A tyrosine, set in a loop between a lysine and an isoleucine, marks the site studied here on a viral HTH hxlR-type domain-containing protein. Around it lie polar, charged and hydrophobic side chains, many carried on helices, and facing them is an 82-residue helical minibinder. All structures and binding outcomes described below are computational predictions, not measured results.

The target sequence is: MTYSNGYRTRRGILNVLLHYHRENTEATNVMILSDLRGRYGMDIKYIGYELRKLAADGMIKRRVYPRERKRDTYSLTDKALNTYKEWII

The starting binder sequence is: SEEEEREDAENRIMALIASALRKFYGMGIKKADEVAFKVFEYLKEDEKLYRALVYLVKNYPEEEASEVIEKLVKIAVRDLSQ

Each variant is built on the best design so far, called the working design, and compared with it. Mutated residues always belong to the binder.

The variant with N11->Q, M14->F and K58->E is predicted to bind far more weakly than the starting design. On helix 1, N11 and M14 originally rest against target N29 and V30, while K58, on helix 3, only grazes target K45. The variant cannot be placed reliably on the target. Crowding by the larger helix 1 side chains is possible, but no single mutation can be blamed.

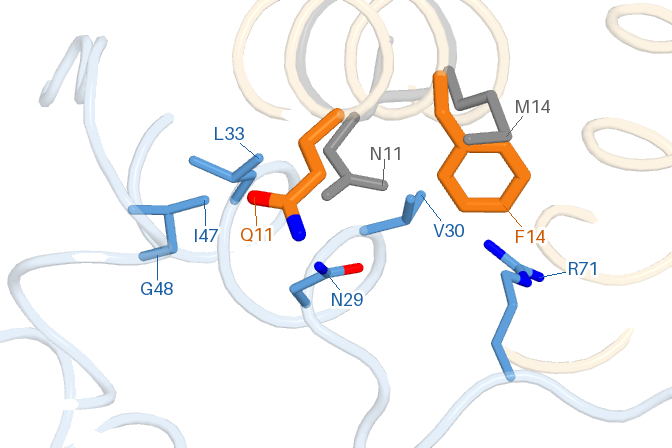
N11->Q and M14->F are overlaid on the earlier pose near target N29 and V30, with old side chains gray, new ones orange and target residues blue. These views use one predicted model apiece and draw its polar contacts as dashes; some don't hold up in repeat predictions, and the text doesn't count them.

Once A15->Y, D33->W and E62->K are in the sequence, predicted affinity is much lower. Beforehand, A15 sits against target L33, D33 on helix 2 bonds to target T28 and R71, and E62 on helix 4 pairs with target R37. No dependable pose remains. Plausibly the aromatic rings need too much room, or the loss of two acids facing arginines is too costly.

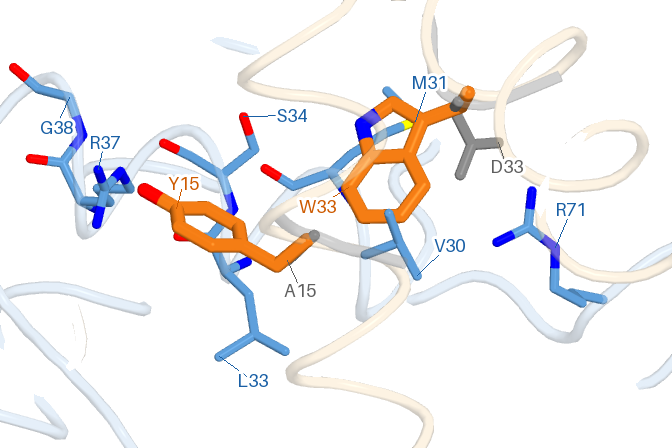
D33->W and A15->Y are overlaid on the earlier pose beside target M31, L33 and R71.

With R22->Y and E62->F, modelled binding deteriorates. R22, on helix 1, donates a hydrogen bond to target S34 and forms a salt bridge with target D35, whereas tyrosine finds no lasting partner. F62 lies against target R37, G41 and D43 but cannot keep the salt bridge to R37. The new packing seems a poor exchange for the polar bonds.

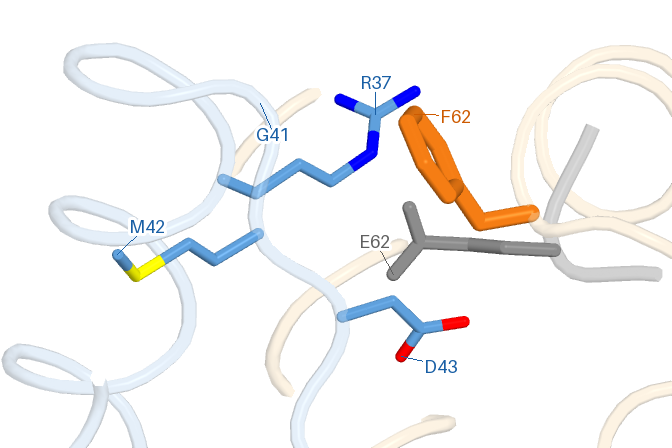
E62->F is shown with target R37, G41 and D43.

As far as predicted binding goes, E4->L with I29->V is highly detrimental. Leucine cannot reproduce the salt bridge from E4, on helix 1, to target R52, and valine shortens a helix 2 side chain that reaches target Y20 and M31. Either loss could explain why the model settles on no clear arrangement.

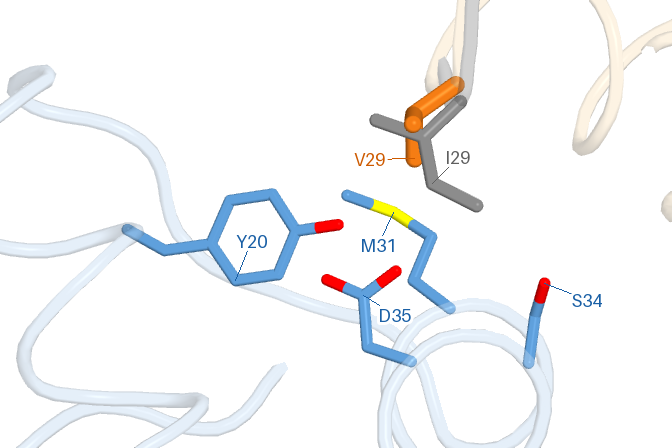
I29->V is shown near target Y20 and M31.

Introducing E4->D and N11->S brings a predicted improvement in binding. Serine makes a hydrogen bond to target N29, where asparagine merely leaned against it, while the shorter acid at position 4 now hardly reaches target R52. The new bond may outweigh the weakened pairing, though the effects are not separated. Both mutations enter the working design.

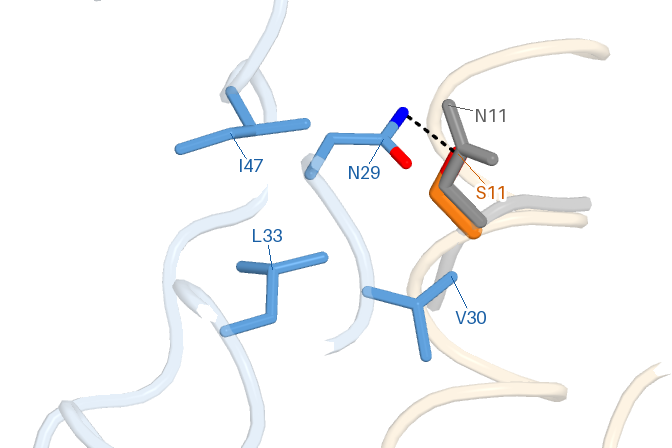
N11->S is shown with target N29, V30 and L33.

The variant carrying L16->R and E62->Q is expected to bind much more weakly than the working design. Both original residues touch target R37, L16 through packing and E62 through a salt bridge. The mutations bring a positive charge toward that arginine and remove a negative one, a likely reason that no trustworthy pose emerges.

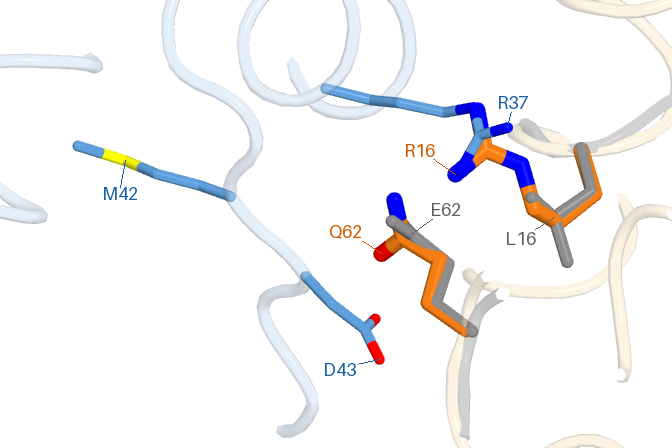
E62->Q and L16->R are overlaid on the earlier pose around target R37 and D43.

With D8->H alone, computed affinity is far lower. From helix 1, D8 lies against target Y46 and accepts a hydrogen bond from the backbone of target G48. A small carboxylate suits an exposed backbone amide, and the bulkier, mostly neutral histidine probably cannot stand in for it. The complex is no longer modelled with confidence.

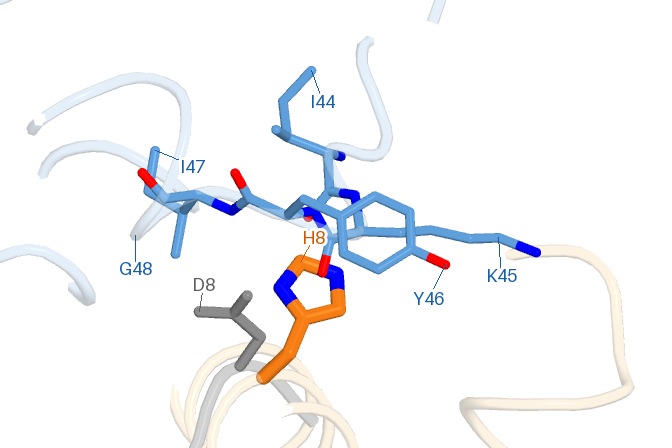
D8->H is overlaid on the earlier pose beside target Y46, I47 and G48.

After L16->I, modelled binding improves. Isoleucine rests against target R37 just as leucine does, so the contacts do not explain the gain. The mutation is carried forward.

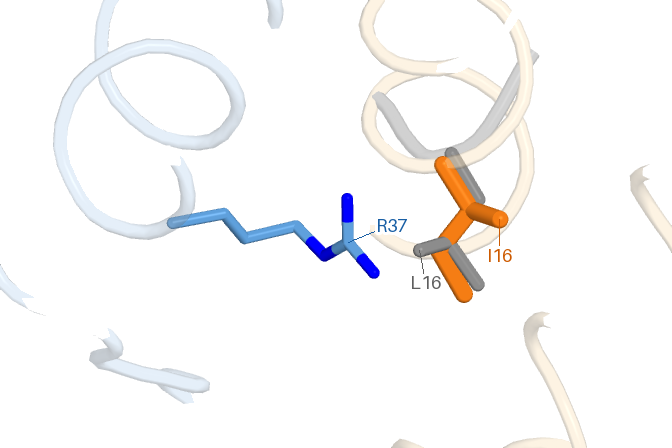
L16->I is shown next to target R37.

For binding, the combination of S11->N, R12->A and E41->Q is predicted to be detrimental. N11 trades the hydrogen bond to target N29 for simple contact. R12, on helix 1, forms a salt bridge with target D43 and lies along target K45, but alanine reaches only target I44. Position 41, on helix 2, has no stable partner in either form. Binder D8 also leaves target Y46 and G48 for R52, suggesting a looser hold on the loop.

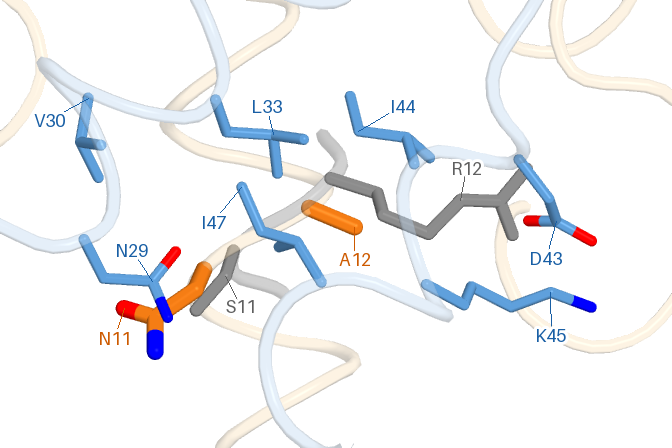
R12->A and S11->N are shown with target N29, D43, I44 and K45.

Introducing A9->I, S11->N and R12->Y gives an expected gain in binding. I9 reaches target Y46, which alanine does not, and binder E5 joins it there. Y12 hydrogen bonds to target D43 and spreads across D43, I44 and K45. N11 again gives up the serine's hydrogen bond, so the benefit more likely comes from covering the loop with larger side chains at positions 9 and 12. All three mutations are kept.

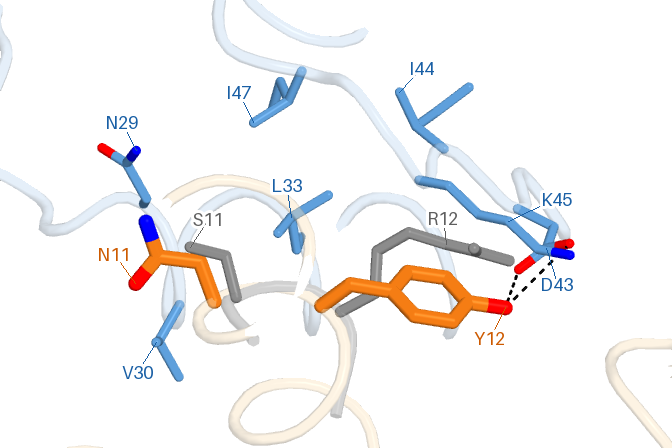
R12->Y and S11->N are shown with target N29, D43, I44 and K45.

The A15->L, K30->L and E34->D variant is predicted to bind more strongly than the working design. L15 extends alanine's contact with target L33 to S34 and R37. On helix 2, L30 settles against target M31, which lysine only brushes, and D34 turns a marginal contact with target R71 into a salt bridge. The pose shifts as well: binder E10 pairs with target K70 and D4 closes on target R52, while Y12 leaves target D43. Fuller hydrophobic packing and new charge pairs may both contribute, and this becomes the working design.

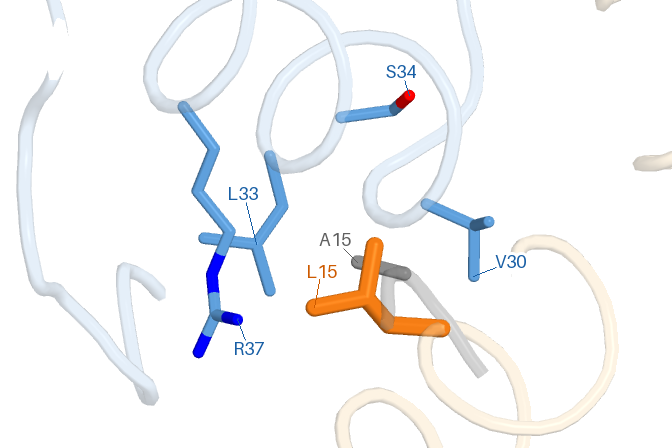
A15->L is shown with target V30, L33, S34 and R37.

Once Y12->W, D33->Y and F40->E are present, predicted affinity drops sharply. W12 retains the tyrosine's contacts with target K45 and Y46, and E40, on helix 2, replaces packing against target K70 with a salt bridge. Y33 loses the hydrogen bond to target T28 and makes one to S34, while binder R22 loses its own bond to S34. Binder I29 and L30 both leave target M31, so the ring at position 33 may be displacing its neighbours.

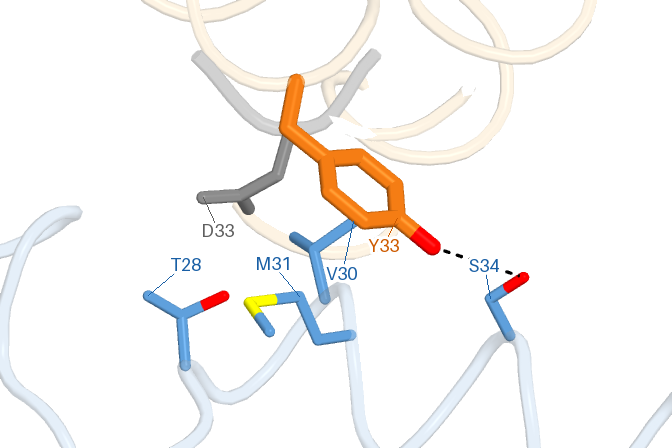
D33->Y is shown with target T28, V30, M31 and S34.

With A18->M, R22->P and D33->G, modelled binding deteriorates greatly. M18, on helix 1, makes firmer contact with target V30 than alanine does. However, proline forfeits the hydrogen bond to target S34, glycine forfeits the contacts with target T28 and M31, and I29 and L30 again lose M31. Proline and glycine also tend to destabilize helices, which may add to the damage.

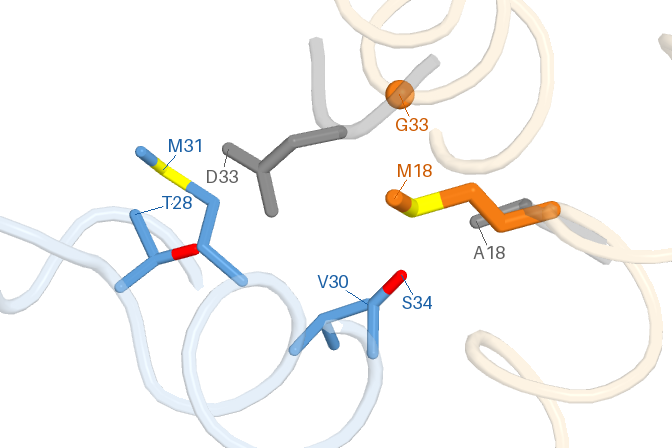
D33->G and A18->M are shown with target T28, V30, M31 and S34.

As far as binding the target goes, E41->P is predicted to be very harmful. E41 only skims target K70, so little direct contact is at stake. Proline lacks the amide hydrogen needed within a helix and probably distorts helix 2. Consistent with a wider disturbance, binder I29 parts from target M31, and M14 from target K70.

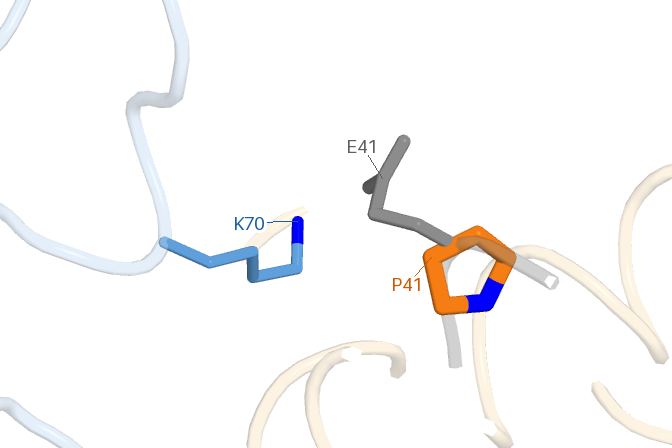
E41->P is shown near target K70.

Introducing E45->K produces essentially no shift in predicted binding. Neither side chain at this helix 2 position keeps contact with the target. Elsewhere, binder E10 loses its salt bridge to target K70 while D33 gains one to target R71, changes that may offset each other. The working design keeps E45.

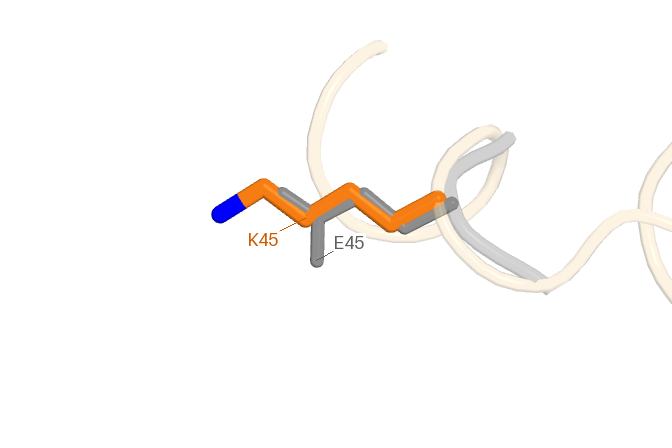
E45->K is shown with no target residue close enough to be drawn.

The variant with E7->I, N11->Y and E41->H is expected to bind far more weakly. Isoleucine removes a salt bridge from helix 1 to target R62, and H41 has no steady partner. Y11 keeps contact with target N29 and adds a hydrogen bond to the backbone of target R69, yet binder I29 and F37 lose target M31 and E68, respectively. The lost charge pair and the bulk at position 11 are both plausible causes.

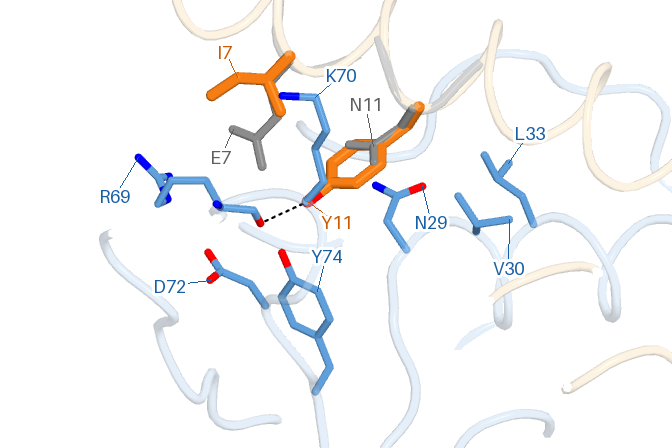
N11->Y and E7->I are shown with target N29, R69 and K70.

With N11->S, D33->E and F37->H in the sequence, computed affinity is much lower. D33 had bonded to target T28, and F37, on helix 2, had lain across target E68, K70 and R71; the variant yields no reliable pose. Serine at position 11 appeared in an earlier improvement, so suspicion falls mainly on the longer acid and the smaller, more polar ring.

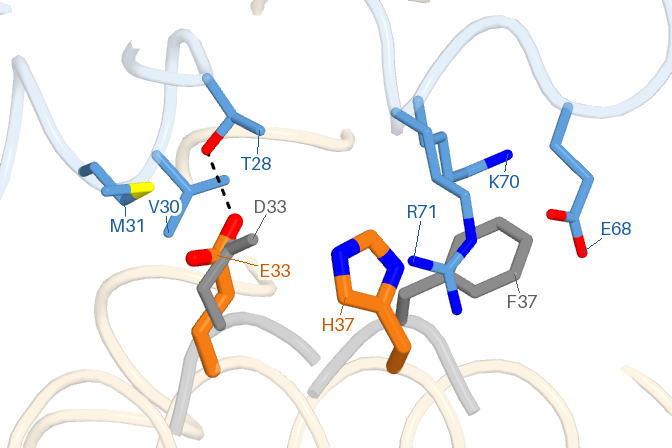
D33->E and F37->H are overlaid on the earlier pose with target T28, M31, E68, K70 and R71.

After E10->Q, modelled binding deteriorates markedly. The neutral amide loses both the packing and the salt bridge with target K70. Binder M14 also leaves K70, and D34 loses its pairing with target R71, although D33 gains one. An acid thus seems valuable here, but the E45->K variant lost the same K70 bridge without penalty, so that bond alone does not explain the decline.

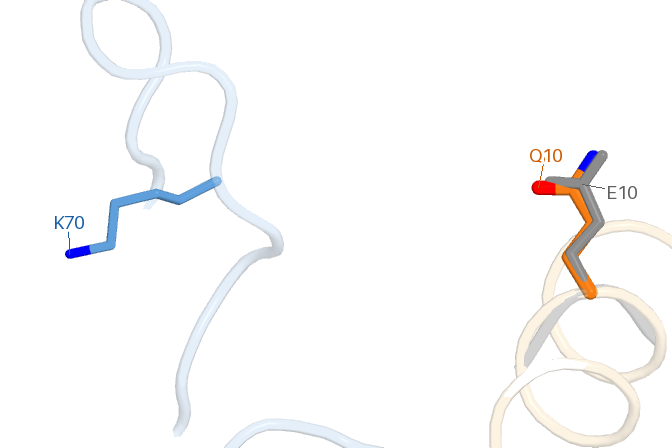
E10->Q is shown beside target K70.

The best design overall is the one formed by adding A15->L, K30->L and E34->D, and it also carries E4->D, A9->I, R12->Y and L16->I. Its interface is modelled with confidence, and it is predicted to bind far better than the starting design.

Its sequence is: SEEDEREDIENYIMLIIASALRKFYGMGILKADDVAFKVFEYLKEDEKLYRALVYLVKNYPEEEASEVIEKLVKIAVRDLSQ

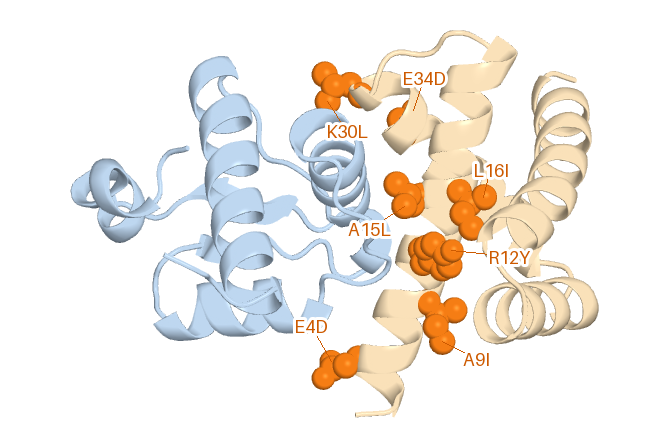
The final complex is shown with the target pale blue, the binder pale orange and side chains that differ from the start as orange spheres.

For this target, the predictions favor a binder that meets its basic residues with acids: positions 4, 7, 10, 34 and 62 face target R52, R62, K70, R71 and R37, respectively. Short aspartates are favored at position 8, against the G48 backbone, and at position 33, against T28, with arginine at position 22 bonding to S34. Single mutations support D8 and E10, whereas most other preferences are inferred from combinations.

Among these polar anchors, the predictions favor moderately sized hydrophobic side chains: M14 against target V30, L15 against L33, I29 and L30 against M31, and isoleucine at position 16. Aromatic rings suit position 12, along target K45 and Y46, and positions 37 and 40, beside K70. Position 11 appears to need a small polar residue, asparagine or serine, facing N29. The changes to avoid, on these predictions, are neutralizing the interface acids, adding positive charge near target R37, placing large rings at positions 11, 15 or 33, and putting proline or glycine within the binding helices.